Mutations in a nanobody designed against a bacterial helix-turn-helix protein

The target is a helix-turn-helix protein, possibly a single domain, from the Terrabacteria group. The site spans helical surfaces and adjoining loops, offering charged side chains, a leucine and accessible backbone. All structures and outcomes here are computed, and none has been tested by experiment.

Target sequence: MLFGDYIRELRKARELTQDQLSNLTGIKKPYISRLENNHDNPPSEELLIRLAEALEVETYELILKAGKVPEDFKNLIIYDPEVYTFLVKKIKQSK

Starting nanobody: DVQLVESGGGLVQPGGSLRLSCAASESLANIYNLAWYRQGPGEQRELVAVINRGGNTAYADSVKGRFTISRDNAKNMVYLLMSNLRPEDTAVYYCNRLRRGPWGQGTQVTVSS

Predicted structure:
Amino acid sequence: MLFGDYIRELRKARELTQDQLSNLTGIKKPYISRLENNHDNPPSEELLIRLAEALEVETYELILKAGKVPEDFKNLIIYDPEVYTFLVKKIKQSK
Amino acid sequence: DVQLVESGGGLVQPGGSLRLSCAASESLANIYNLAWYRQGPGEQRELVAVINRGGNTAYADSVKGRFTISRDNAKNMVYLLMSNLRPEDTAVYYCNRLRRGPWGQGTQVTVSS
Repeated sequence: MLFGDYIRELRKARELTQDQLSNLTGIKKPYISRLENNHDNPPSEELLIRLAEALEVETYELILKAGKVPEDFKNLIIYDPEVYTFLVKKIKQSK
Repeated sequence: DVQLVESGGGLVQPGGSLRLSCAASESLANIYNLAWYRQGPGEQRELVAVINRGGNTAYADSVKGRFTISRDNAKNMVYLLMSNLRPEDTAVYYCNRLRRGPWGQGTQVTVSS
């Protein structure tokens, strides 16, 4: 399932129109339409946070589904060497 | 889970006004979206209005300009002010999170000439 399809299905599950989602998030309706049709690059983290709140899904999970890494995760990698080491170990194990 | 208890329903003439209340069992400050739904006889429950934590609102087309949702986090209350009521607004009204919590008993609104 493409990211835009996932957003569309979440919106429908919440019984929201694109206009209603636009009003709740402050995201322009034409942008929401392009997003749901997989036309553009994934939204910024700021917009993903607004979408996650309006659609009532886990924020980090939505950011990751968009193919992005949350800023909080980047900070952990930068400042916690154990996190870095764990990720490198997992990458080696996948090969 | 937060418990939400609806009240304020009643019998009202067409063109009249009514304010519904929804009392929460815990603080609303951490609940992003609060909504009113309604269900007429033999009908599916439908979204009427939603308000997010920042105060942004959205409405069903059938109620735009007539209904106003609001929230008072200090009192743990959600309100629906209904104006210019029509017979088709007759329904049991429920408040909830965007389809995530258990439904309450609802409050009946009857608009009758």

Numbering runs sequentially along each chain, without an antibody scheme, and residues belong to the nanobody unless labelled as target. In CDR1, Y32 rests against target E53, while N33 hydrogen-bonds to target E56 and the backbone of target E53 and A54. CDR2 surrounds target L24 and reaches target Q20. In CDR3, L98 and R99 lie against target R14. The starting design is the first lead.

Variant 1. R53Q+T57S gives a large predicted loss. These CDR2 residues only graze the target, R53 at target E53 and T57 at target N23 and L24, yet the variant has no reliable docked structure. Such faint contacts do not explain the result.

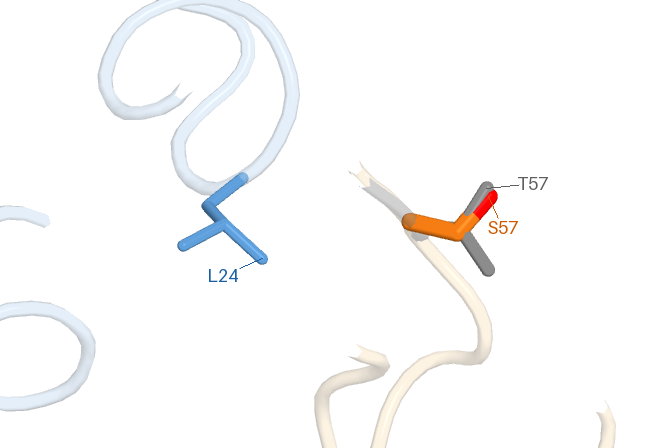
T57S near target L24, with the old side chain gray, the new one orange and the target blue. In every panel, a dashed line is a polar contact in that particular model; the text goes by what most predictions agree on, which may be fewer bonds.

Variant 2. With N52F+N56G+R99M, predicted affinity is far lower, and no convincing complex emerges. N52 and N56 hydrogen-bond to the backbone of target L24 in the lead, which phenylalanine and glycine side chains cannot do. The replacement of R99 beside target R14 may also contribute.

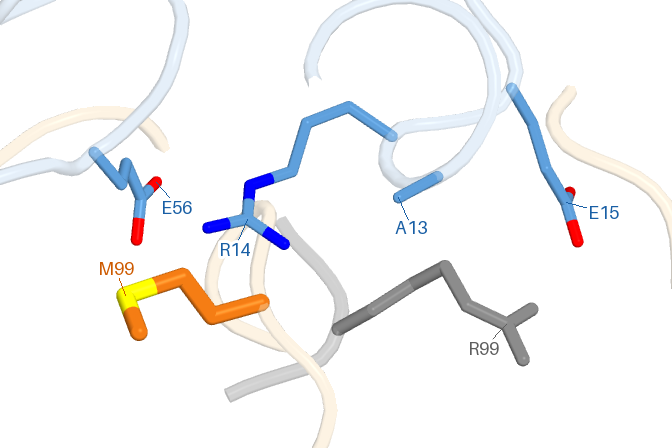
R99M near target R14, E15 and E56, overlaid on the earlier design's pose.

Variant 3. N52Y+T57P lowers predicted affinity sharply and leaves the binding mode uncertain. Tyrosine is probably too long to reproduce the bond from N52 to the target L24 backbone, and proline may distort CDR2.

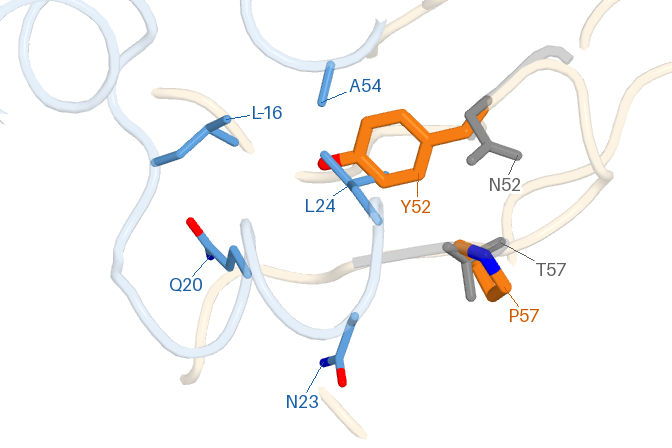
N52Y+T57P near target Q20, N23 and L24, overlaid on the earlier design's pose.

Variant 4. Y32K+R97H+L98R brings a large predicted loss, with no dependable placement on the target. R97 only brushes target E56 in the lead, but L98 lies against target R14, where another arginine could be repelled.

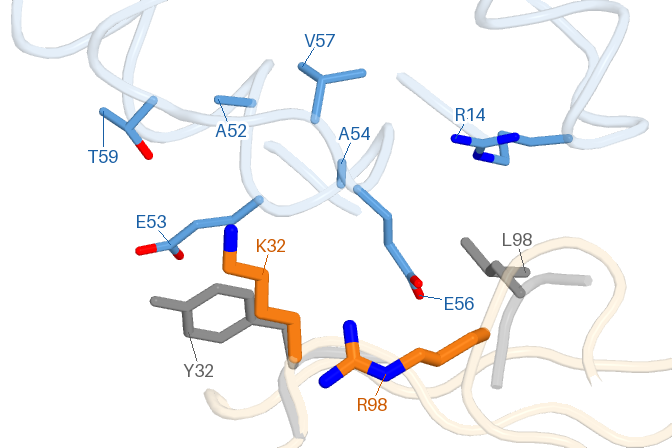
L98R and Y32K near target R14, E53 and E56, overlaid on the earlier design's pose.

Variant 5. Y32K+L98I+R99K raises predicted affinity and becomes the current lead. All three residues keep their predecessors' partners and also reach target E56, to which the N33 backbone now hydrogen-bonds. Closer enclosure of this glutamate plausibly outweighs the positive charge of K99 near target R14, though no mutation can be credited alone. Y32K is evidently tolerable in this combination.

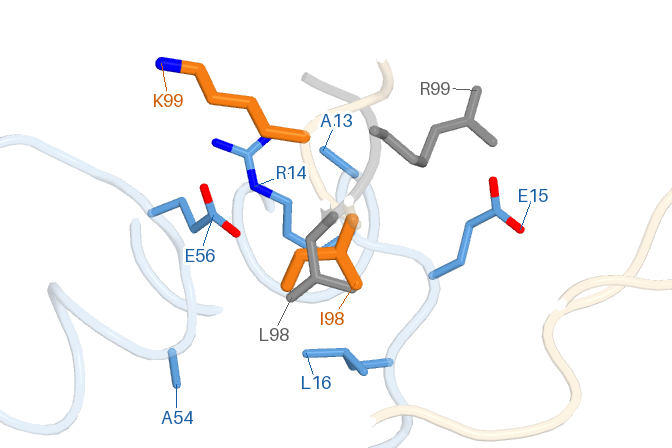
L98I+R99K near target R14, E15 and E56.

Variant 6. Predicted affinity falls steeply with Y59Q+I98E, and the complex cannot be modelled with confidence. Y59 bonds to target Q20 through its backbone, which glutamine could also do. The likelier cause is I98E, which replaces a hydrophobic contact with target R14 and E56 by a negative charge beside the latter.

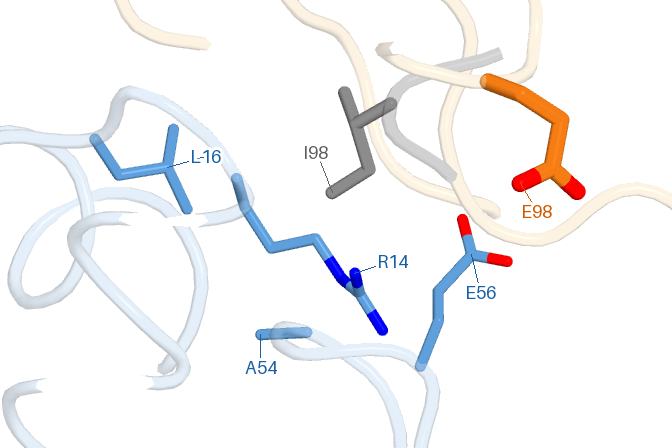
I98E near target R14 and E56, overlaid on the earlier design's pose.

Variant 7. K32S+N33L+N52H produces a large predicted loss and no credible pose. Leucine cannot make the side-chain hydrogen bonds of N33 around target E53, A54 and E56. Serine also shortens the reach of position 32, and histidine alters the group facing the target L24 backbone.

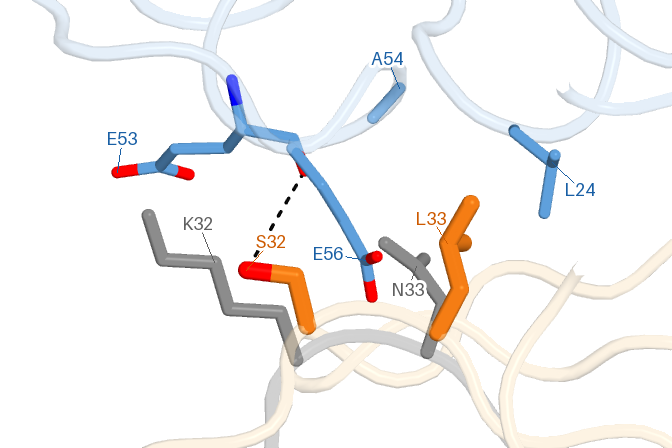
N33L and K32S near target E53, A54 and E56.

Variant 8. K32R+R100K yields a predicted gain and is carried forward as the current lead. R32 keeps the lysine's packing on target E53 and E56, adding a salt bridge to target E53 and hydrogen bonds to the backbone of target A52 and V57. Arginine's broad guanidinium group suits such a cluster of oxygens and probably explains the gain, although it is not tested alone. K100 preserves the salt bridge from R100 to target E15, which framework L47 now also touches.

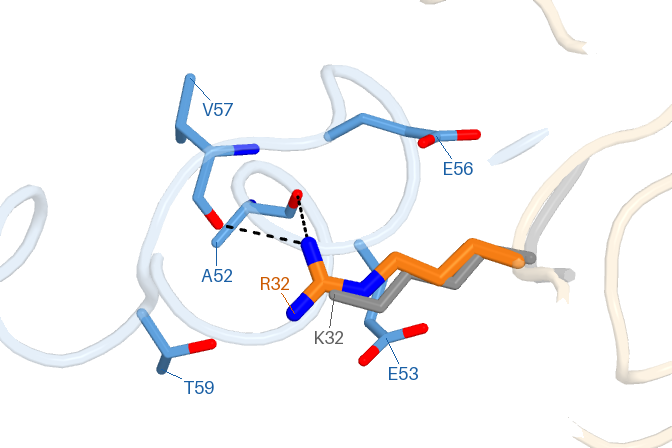
K32R near target A52, E53, E56 and V57.

Variant 9. For R32F+N56D+Y59K, predicted affinity is lower. F32 still lies against target E53 and E56 but lacks arginine's polar bonds, and D56 loses its hydrogen bond to the target L24 backbone. K59 retains the backbone bond to target Q20. I98 gains contact with target L16, while L47 leaves target E15. The missing polar bonds are the likely cost.

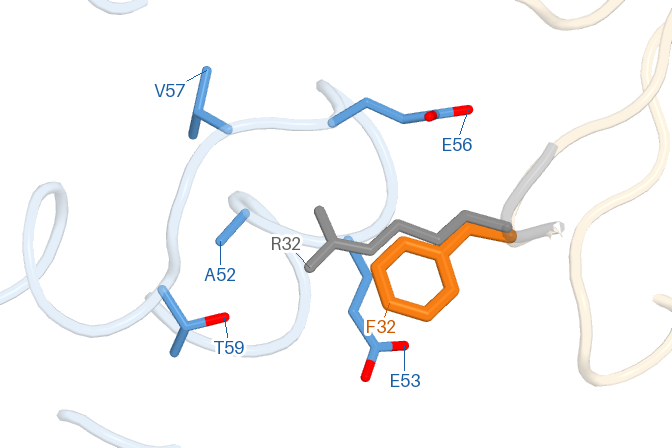
R32F near target A52, E53, E56 and V57.

Variant 10. K99S+K100R results in a predicted loss. Locally the exchange looks harmless: S99 removes a like charge near target R14 and hydrogen-bonds to target E56, and R100 keeps the salt bridge to target E15. However, position 99 no longer packs on target R14, and R32 loses its salt bridge to target E53, which may matter more.

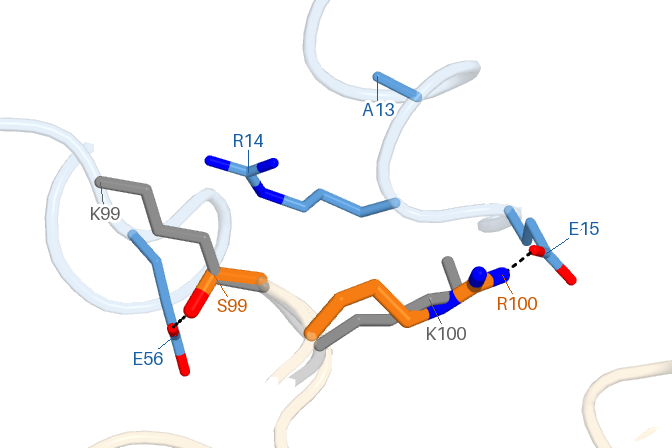
K99S+K100R near target R14, E15 and E56.

Variant 11. R53E+T57G+A58Y leaves predicted affinity far lower, without a well-defined complex. In the current lead R53 forms a salt bridge with target E53, so glutamate could turn attraction into repulsion. Tyrosine may also be too bulky where A58 fits against target Q20 and L24.

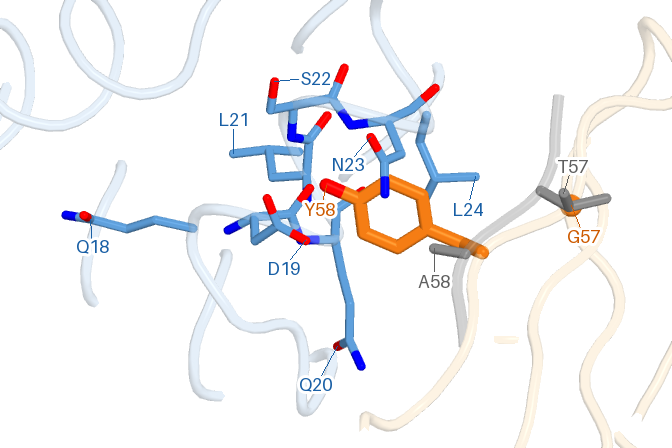
A58Y and T57G near target Q20, N23 and L24, overlaid on the earlier design's pose.

Variant 12. A large predicted loss follows R53N+N56V, and docking is unreliable. Asparagine lacks the charge that pairs R53 with target E53, and valine lacks the amide with which N56 can bond to the target L24 backbone. Either change could be responsible.

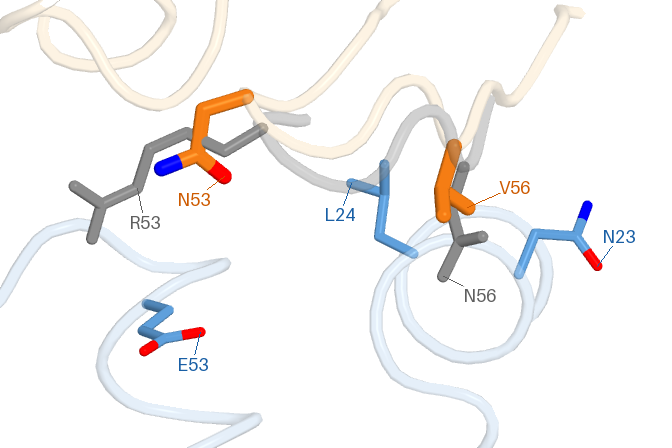
N56V and R53N near target N23, L24 and E53.

Variant 13. R32Y+L34M+I98L greatly reduces predicted affinity. Y32 keeps only packing on target E53, and L98 touches target R14 but not E56. K99 trades target R14 for a salt bridge with target E15, K100 comes near the like charge of target R14, and L47 loses target E15. Position 34 makes no lasting contact in either form, so the changes at 32 and 98 are the likelier causes.

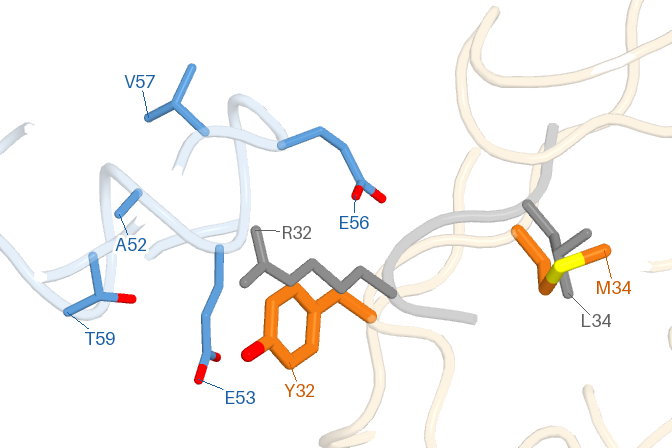
R32Y and L34M near target A52, E53, E56 and V57.

Variant 14. With R32Y+I98L+K100R, the predicted loss is large. Y32 again lacks arginine's polar bonds, L98 exchanges target E56 for L16, and K99 moves to target E15 as L47 leaves it. R100 shifts from target E15 to a salt bridge and backbone hydrogen bond with target E56, close to the positive target R14. These new bonds apparently cannot compensate.

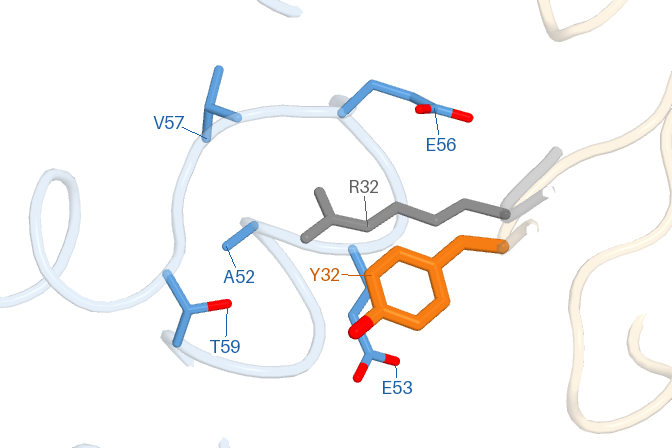
R32Y near target A52, E53, E56 and V57.

Variant 15. N52I+I98L makes predicted affinity much lower. I52 touches target L24 but cannot hydrogen-bond to its backbone. L98 loses target E56, N33 loses its packing and backbone bond there, and L47 leaves target E15. R32 gains a hydrogen bond to target T59 and K99 a salt bridge to target E15. The recurring loss of target E56 with L98 suggests that isoleucine's branching fits better.

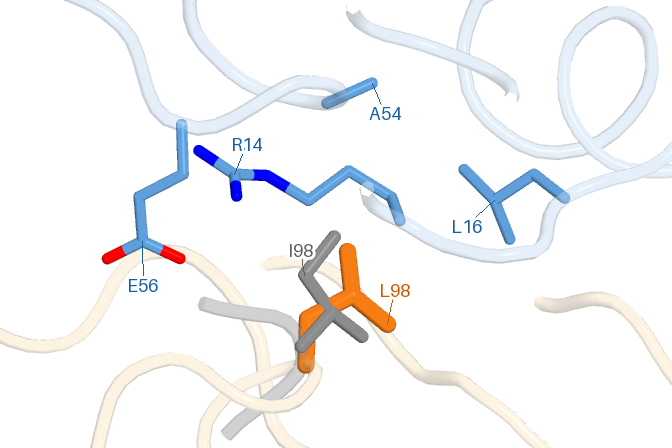
I98L near target R14, L16 and E56.

Variant 16. R53Y+I98V causes a steep predicted loss, with no trustworthy pose. Tyrosine cannot form the salt bridge to target E53. Valine branches like isoleucine but is a carbon shorter and may not span target R14 and E56.

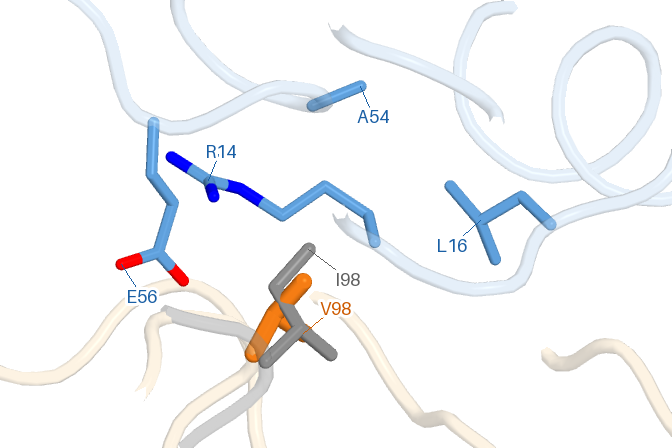
I98V near target R14, L16 and E56.

Variant 17. Predicted affinity is far lower for A58H+K99E, whose position on the target is unresolved. Glutamate at 99 might attract target R14, but it would also sit beside target E56. Histidine may crowd target Q20 and L24, so the cause remains ambiguous.

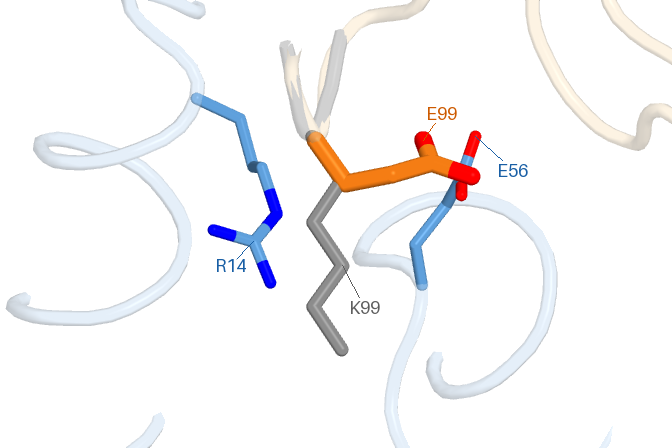
K99E near target R14 and E56, overlaid on the earlier design's pose.

Variant 18. R32E+K100H lowers predicted affinity. E32 gives up arginine's polar bonds and places a negative charge beside target E53, whose salt bridge with R53 also disappears. H100 makes no stable contact, and L47 loses target E15. Both mutations remove charge pairing, which probably accounts for the loss.

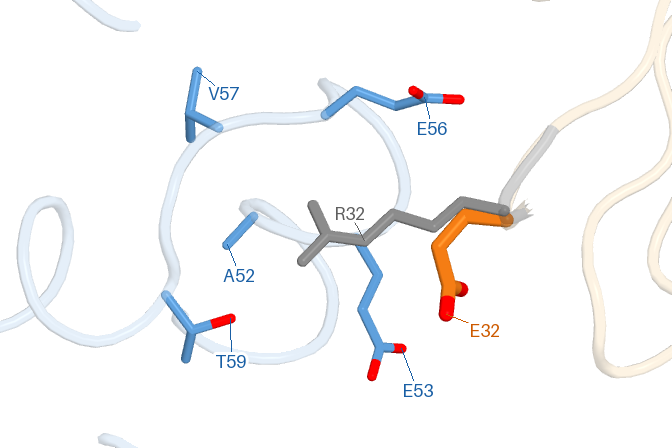
R32E near target A52, E53, E56 and V57.

The best design is variant 8, carrying Y32R+L98I+R99K+R100K relative to the start. Its predicted affinity is far higher than the starting design's, with moderate confidence in the modelled interface.

Final nanobody: DVQLVESGGGLVQPGGSLRLSCAASESLANIRNLAWYRQGPGEQRELVAVINRGGNTAYADSVKGRFTISRDNAKNMVYLLMSNLRPEDTAVYYCNRIKKGPWGQGTQVTVSS

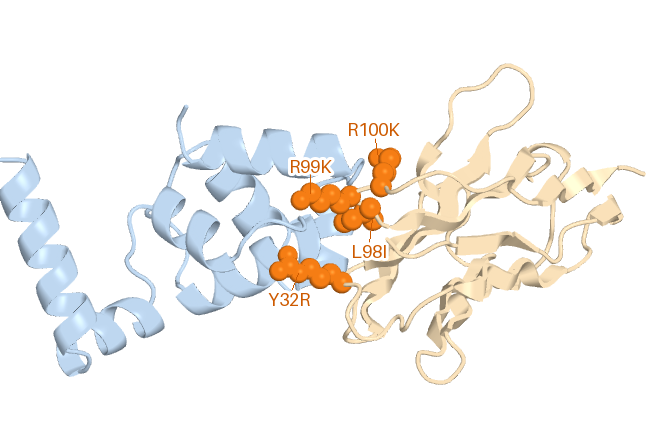
The final complex, with the target pale blue, the nanobody pale orange and side chains that differ from the start as orange spheres.

The predictions favor positive side chains facing the target's glutamates: R32 and R53 at target E53, and K100 at target E15. Arginine suits position 32 because it also reaches the backbone of target A52 and V57. They favor small amides at N33, N52 and N56, for hydrogen bonds to the target backbone at E53, A54 and L24. I98 and K99 pack against both target R14 and E56, while V50 and a small A58 cover target L24 and the backbone of position 59 holds target Q20.

Because every variant combines mutations, these preferences are inferences. The predictions argue against acidic residues near target E53 and E56, aromatic replacements for R32, bulk at 58, substitution of the three asparagines, and even conservative changes to I98.